Student: The target is an anti-sigma factor from Actinomycetota: MSIALHLPAKPEYAALARTLAATIAARCELSYDRVEDARLAIDEAFNQVVLNAPADAEIVCTFLEEVGALEFMVQSRTLLESGLPTNTFSWTVLSALADELRATNVDGILTVVARVQEQHNEAA

The starting binder is a nanobody: QVQLVESGGALVQPGGSLRLSCAASGFTFRVLSTRWYRQAPGKEREWVAGIKDRTGSISYEDSVKGRFTISRDDARNTVYLQMNSLKPEDTAVYYCAKLVRLSDGGFAQYWGQGTQVTVSS

Here is the predicted structure of the unmutated complex.
């Protein structure tokens, strides 16, 4: 089951993406800390996509919920000519919060995908 | 005060091995990741390897895969980088960095002073 949120690509809408991500992460049975990690991860992903979007763009946030995991995708038209830079403090934060992270730029559409999953004791 | 201290850098012959240590003290914040970087003279700092502190998930830059191994000793609050099959191009100052979440909800990255690794005959 997926849920999609369509917003103008403007910074003031990051709060809606954060709130929905936290709500869905809690439904995925993530611990409080992992819910916070998911909220912070989508906030950072949203801001990076918005920063590089044309002023009239729409941003789409898609959420795939599973028991013990949330995957989200943040997507918009982009002014970038290549992929999202990965040598930034922002990417360092996002990489640390998410268990899986990738970004692509295909035909001027920037897509950031991240997965936050609950940690099993044997993995920690 | 928060402190990271790298050690173990030395001069070694090509094909040799070194083990770097990153000892942490004074961290009361949640550490998200511990990462090794290196900087050769006249070049930009580049990421080498990292471990996500909560999960133990490990990753490596392609040029060091199979030669370098990151590990940790939580009891000593120390992260290691075992470097095998060293090449002259591995010559650099190696830095340890920890990304933390501050009590106010912000993030910060703390750096050590660096330790010199020189690979030459």
């Amino acid at each position: 089951m997926s849920i999609a949120l369509h917003l103008p690509a403007k910074p003031e809408y990051a709060a809606l993406a954060r709130t929905l991500a936290a709500t869905i992460a809690a439904r995925c049975e993530l611990s409080y800390d992992r819910v916070e990690d998911a909220r912070l991860a989508i906030d950072e992903a949203f801001n990076q996509v918005v920063l590089n979007a044309p002023a009239d763009a729409e941003i789409v946030c898609t959420f795939l919920e599973e028991v013990g995991a949330l995957e989200f995708m943040v997507q918009s038209r982009t002014l970038l000519e290549s992929g999202l830079p990965t040598n930034t403090f922002s990417w360092t934060v996002l990489s640390a919060l998410a268990d899986e992270l990738r970004a692509t730029n295909v035909d001027g559409i920037l897509t950031v995908v991240a997965r936050v999953q609950e940690q099993h004791n044997e993995a920690a | 005060q928060v402190q990271l201290v790298e050690s173990g850098g030395a001069l070694v012959q090509p094909g040799g091995s070194l083990r770097l240590s990153c000892a942490a003290s004074g961290f009361t914040f949640r550490v998200l990741s511990t990462r090794w970087y290196r900087q050769a003279p006249g070049k930009e700092r580049e990421w080498v390897a990292g471990i996500k502190d909560r999960t133990g998930s490990i990753s490596y830059e392609d040029s060091v895969k199979g030669r370098f191994t990151i590990s940790r000793d939580d009891a000593r609050n120390t992260v290691y980088l075992q470097m095998n099959s060293l090449k002259p191009e591995d010559t650099a100052v190696y830095y340890c960095a920890k990304l933390v979440r501050l009590s106010d909800g912000g993030f910060a990255q703390y750096w050590g002073q660096g330790t010199q690794v020189t690979v030459s005959s």

How does it sit?

Tutor: The structures are predicted, and every outcome comes from comparing those models rather than from measurement. Numbering runs sequentially along each chain, not by an antibody scheme. Binder R30, R54 and R101 face an acidic helical stretch of the target, comprising D33, E36 and D37. In CDR3, L99 and F107 together cover target L40, F89, T92 and V93. Binder R35 rests on target T92, while binder K52 hydrogen-bonds to the backbone of target S95 and A98.

Student: Binder R101 forms a salt bridge with target E36, touches L40 and lies near the like-charged R39. What does R101M do?

Tutor: Predicted binding is essentially unchanged, so R101 stays. Methionine keeps only the L40 contact. Losing an attraction and a repulsion together may roughly cancel out.

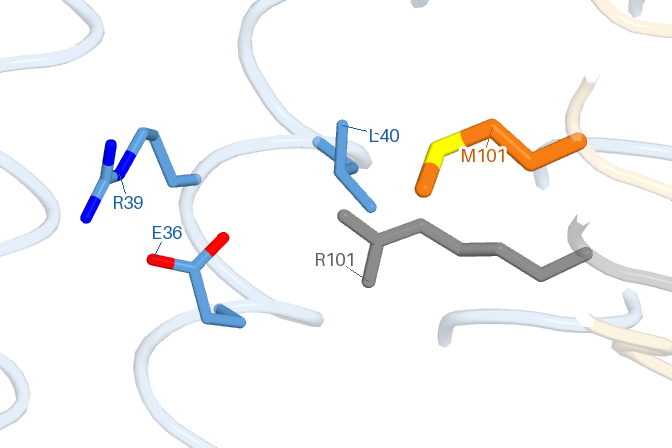
R101M beside target E36, R39 and L40, with the old side chain gray, the new one orange and target residues blue. The close-ups each come from a single predicted structure, whose polar contacts are dashed; the text counts only contacts that most of the models share.

Student: And an aromatic ring among those same neighbors, R101F?

Tutor: Again predicted binding is about the same, and the start remains the best design so far. Phenylalanine also rests on target L40, probably making a similar trade.

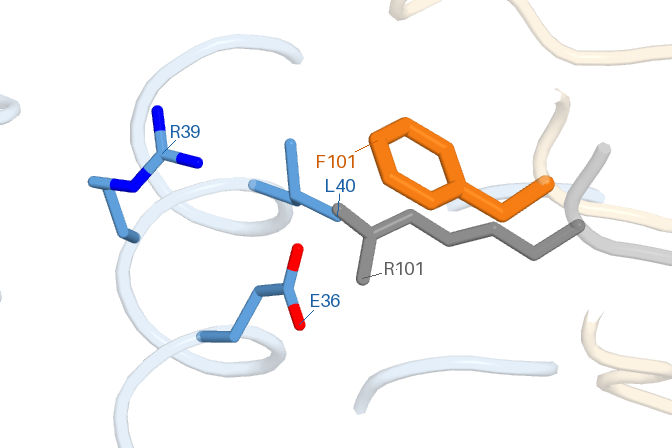
R101F with target E36, R39 and L40.

Student: Binder F107 lies against target L40, F89 and V93. What about F107I?

Tutor: Predicted binding is improved, and F107I is carried forward. Isoleucine retains just V93, but contacts shift elsewhere. Binder R54 swaps its salt bridge from target D37 to D99, binder R30 reaches target D33, and binder T55 moves from target Q119 to H120. The smaller side chain may let the nanobody settle differently.

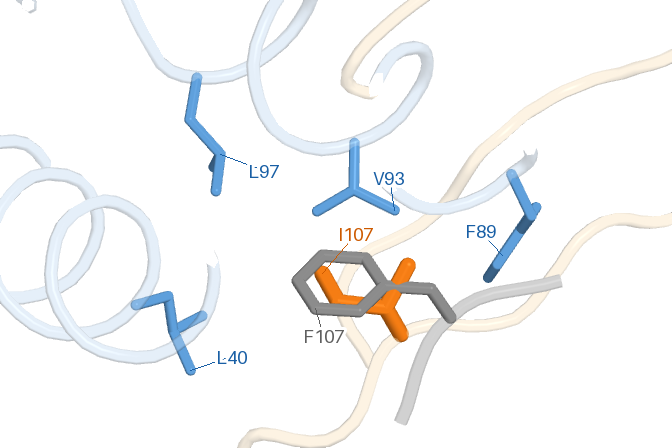
F107I among target L40, F89, V93 and L97.

Student: Binder G56, in CDR2, has no consistent contact with the target. How does G56A fare?

Tutor: It reduces predicted binding. Alanine finds no partner either, so the contacts offer no explanation. Perhaps the loop needs a backbone shape that glycine adopts more easily.

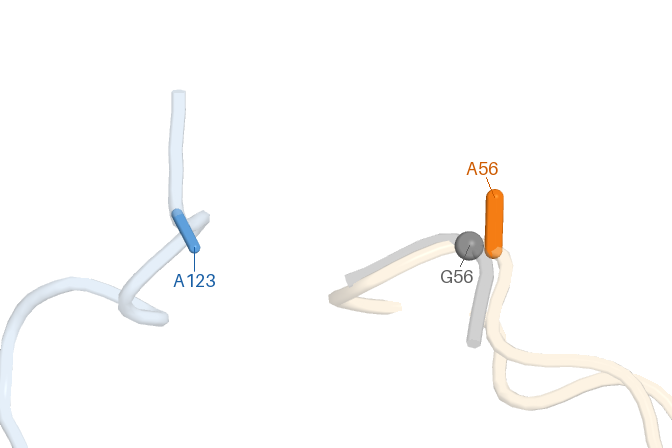
G56A with target A123.

Student: Binder L99 sits on target F89, T92 and V93. What happens with L99D?

Tutor: Predicted binding is greatly reduced. The aspartate leaves all three for target A96, and binder Q109 loses target F89. New contacts from binder L32 and R54 do not compensate. Burying a charge against this largely nonpolar patch is probably costly.

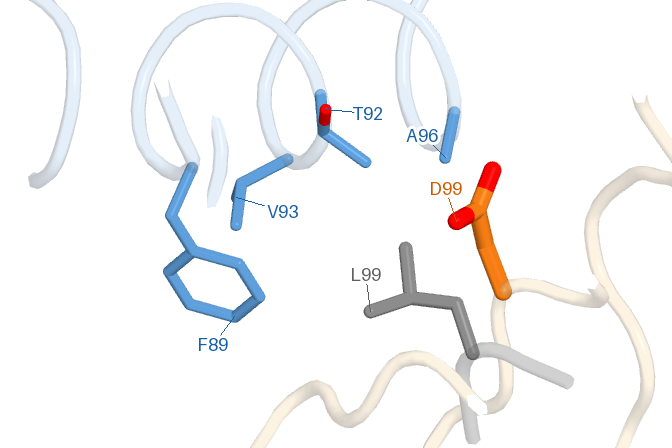
L99D near target F89, T92, V93 and A96.

Student: Binder I107 touches target V93. Does its isomer, through I107L, behave differently?

Tutor: Yes, predicted binding is reduced, so isoleucine stays. Leucine still meets V93, while binder R101 trades target E36 for D33. With size and hydrophobicity so similar, the branching pattern likely matters.

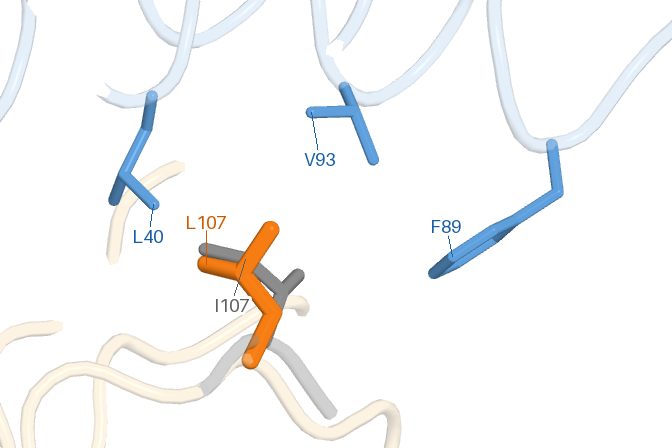
I107L beside target L40, F89 and V93.

Student: In CDR1, binder L32 only grazes target A96 and L97. What comes of L32K?

Tutor: The substitution leaves predicted binding about unchanged and is not kept. Lysine bridges to target D33 and D37 and touches L97, and binder R101 also gains D33. However, the lysine lies near positive target R34, and binder R30 loses its bridge to D37. The gains and costs seem to balance.

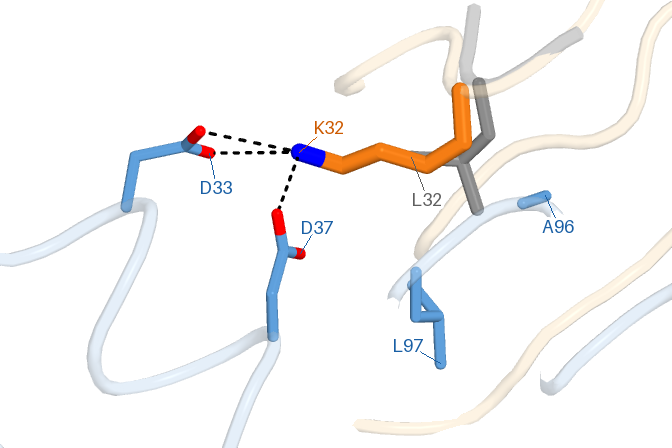
L32K with target D33, D37, A96 and L97.

Student: Binder R30 leans on target D33 and pairs with D37. What does R30S do?

Tutor: There is a large reduction in predicted binding. Serine holds no stable contact. Binder R54 moves over to D33 and D37, giving up target R34 and D99, and binder T55 loses target H120. R30 apparently serves those acids in a way that R54 cannot replace without cost.

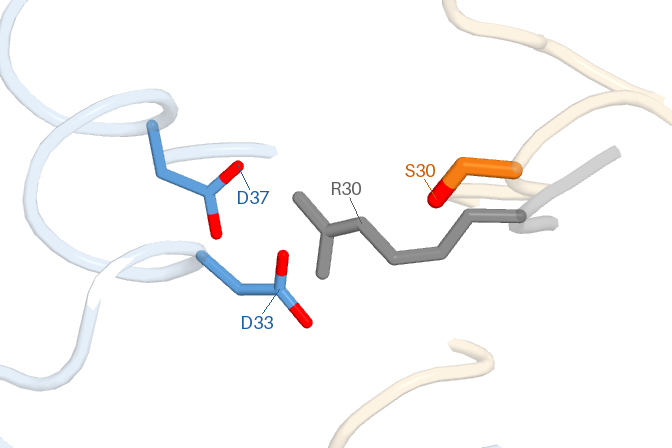
R30S near target D33 and D37.

Student: Back at binder L32, with its light touch on target A96 and L97, what about L32G?

Tutor: Predicted binding is sharply reduced. The nanobody cannot be placed reliably, so there are no new contacts to interpret. Since lysine is tolerated here, a sizable side chain may fill space or steady CDR1.

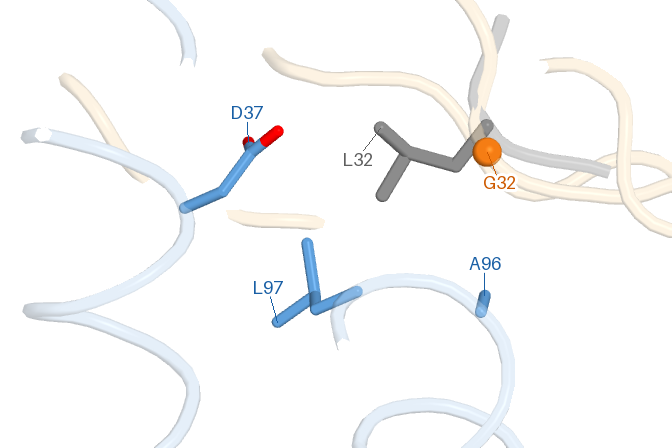
L32G with target D37, A96 and L97.

Student: Binder G56 still has no regular partner. What if it becomes bulky, as in G56W?

Tutor: Predicted binding is reduced. Tryptophan gains no lasting hold on the target. Elsewhere, binder R101 exchanges target E36 for D33, and binder R54 bonds to the backbone of target Q117, which suggests an indirect effect on the fit.

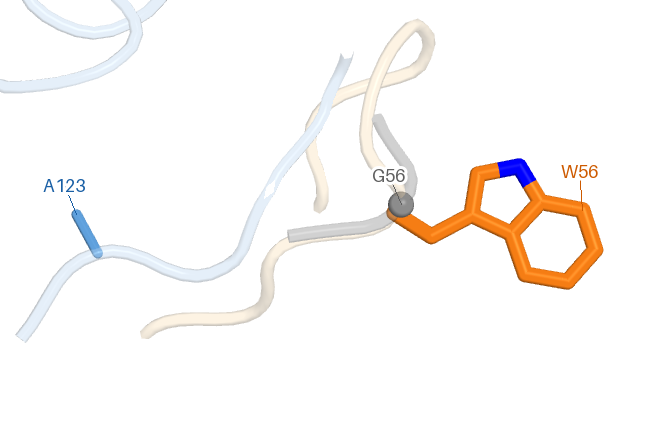
G56W with target A123.

Student: And G56L, at that same contact-free position?

Tutor: This too reduces predicted binding. Leucine finds no steady partner, and binder K52 loses its backbone bond to target A98, despite added contacts to target S95 and Q117. Small, medium and large replacements all fare worse, pointing to glycine's backbone freedom.

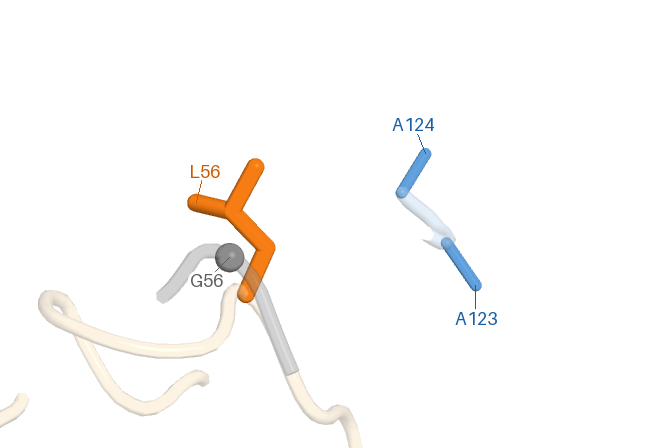
G56L with target A123 and A124.

Student: In the best design so far, which carries F107I, binder R101 bridges to target E36 and D37 and touches L40. What does R101F do here?

Tutor: Now predicted binding is greatly reduced. The ring lies against E36 and L40 but makes neither salt bridge. The same substitution is neutral in the starting design, so its cost probably reflects the arginine's more favorable charge pairing in this setting.

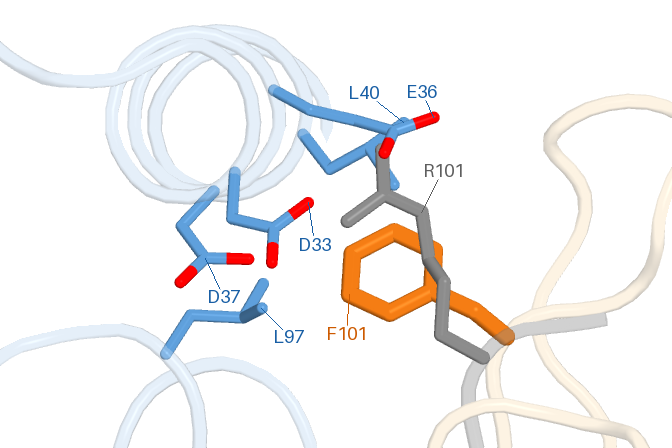
R101F among target D33, E36, D37, L40 and L97.

Student: Binder G105, in CDR3, just brushes target L40. How does G105M fare?

Tutor: This step improves predicted binding, so G105M joins F107I. Methionine lies across target R39, L40 and D43, although binder R101 no longer packs against target E36. The long, flexible side chain likely covers helix surface that glycine leaves bare.

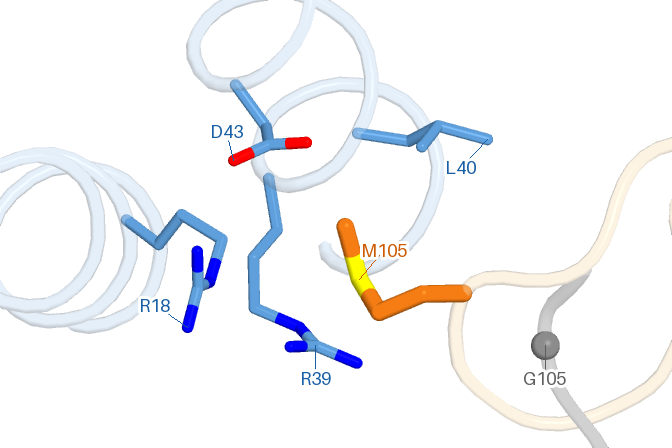
G105M beside target R18, R39, L40 and D43.

Student: Binder R54 now bridges to target D99, bonds to the backbone of E118 and rests against the like-charged R34. What about R54W?

Tutor: Predicted binding is reduced by a wide margin. Tryptophan sits on target D33 and R34 without either polar link, and binder T55 loses target H120. A rigid aromatic ring seems poorly suited to this charged site.

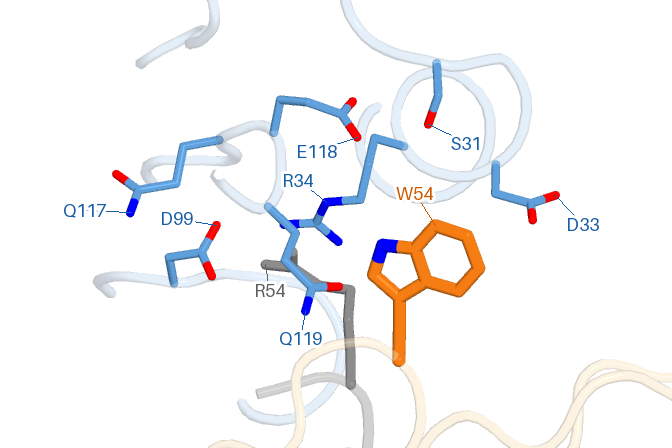
R54W near target D33, R34, D99 and E118.

Student: With those same arginine contacts at stake, what does R54K do?

Tutor: Predicted binding is roughly unchanged, and R54 stays. Lysine instead touches target Q119, and its backbone bonds to that of target E122. Neighboring contacts shift too, with binder L99 losing target V93 and binder R101 its bridge to target E36. The bridge to target D99 thus appears replaceable when a flexible, positive side chain allows another arrangement.

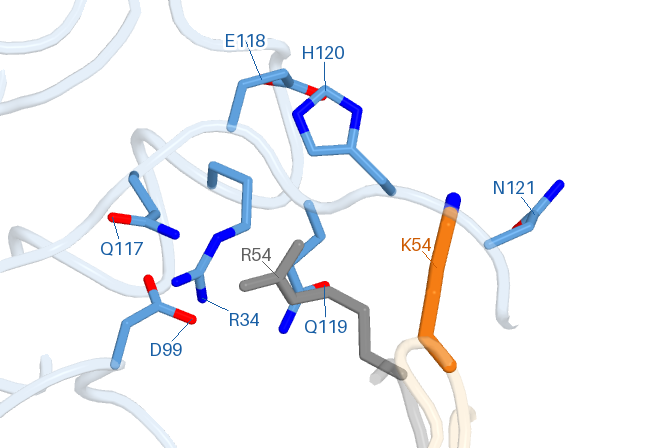
R54K with target R34, D99, E118, Q119 and H120.

Student: Binder R101 currently pairs with target E36, touches L40 and sits close to R39. What happens with R101K?

Tutor: Predicted binding is improved, and the substitution is kept. Lysine touches L40, with neither the E36 bridge nor the close approach to R39. It may ease repulsion while keeping a positive charge near the acidic stretch. Methionine and phenylalanine lack that charge, though they appear in different backgrounds, so the comparison is loose.

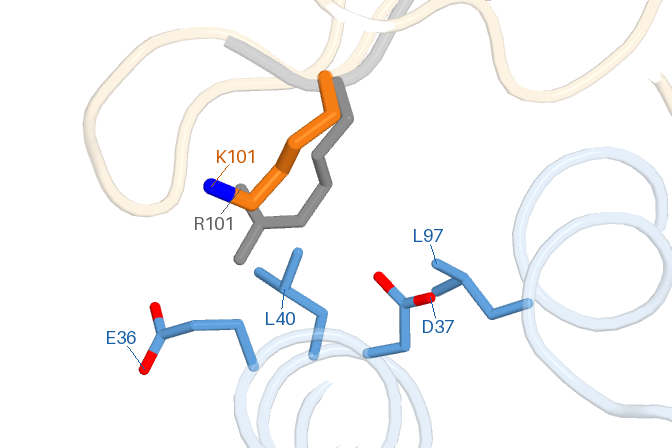
R101K beside target E36, D37, L40 and L97.

Student: Which design ranks highest overall?

Tutor: F107I+G105M+R101K, whose interface is confidently modelled and whose predicted binding is greatly improved over the start: QVQLVESGGALVQPGGSLRLSCAASGFTFRVLSTRWYRQAPGKEREWVAGIKDRTGSISYEDSVKGRFTISRDDARNTVYLQMNSLKPEDTAVYYCAKLVKLSDMGIAQYWGQGTQVTVSS

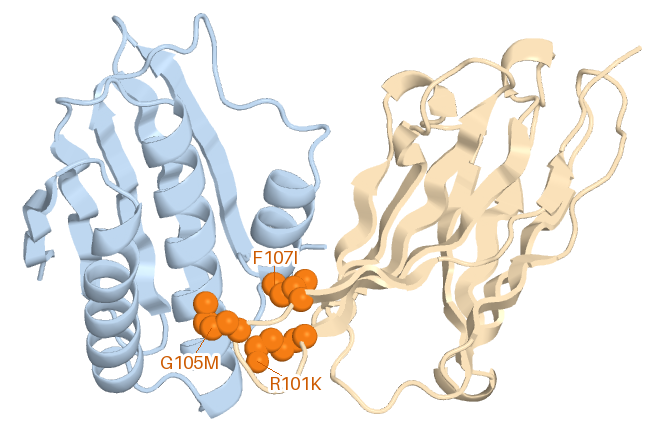
The final complex, with the target pale blue, the binder pale orange and the side chains of F107I+G105M+R101K as orange spheres.

Student: So what does this target want from a binder?

Tutor: The predictions favor long, positive side chains around its acids: binder R30 against target D33 and D37, arginine or lysine at binder position 54, and lysine at 101. Alongside these, they favor well-fitted nonpolar groups: binder L99 on target F89, T92 and V93, binder I107 on target L40 and V93, and binder M105 across target R39, L40 and D43. Binder R35 and K52 supply hydrogen bonds, though no step tests them.

In the binder, the models favor keeping glycine at 56 and a substantial side chain at 32. They disfavor aspartate at 99, serine at 30, tryptophan at 54, and leucine or phenylalanine in place of I107. Phenylalanine at 101 is also costly where it displaces an arginine paired with both target E36 and D37.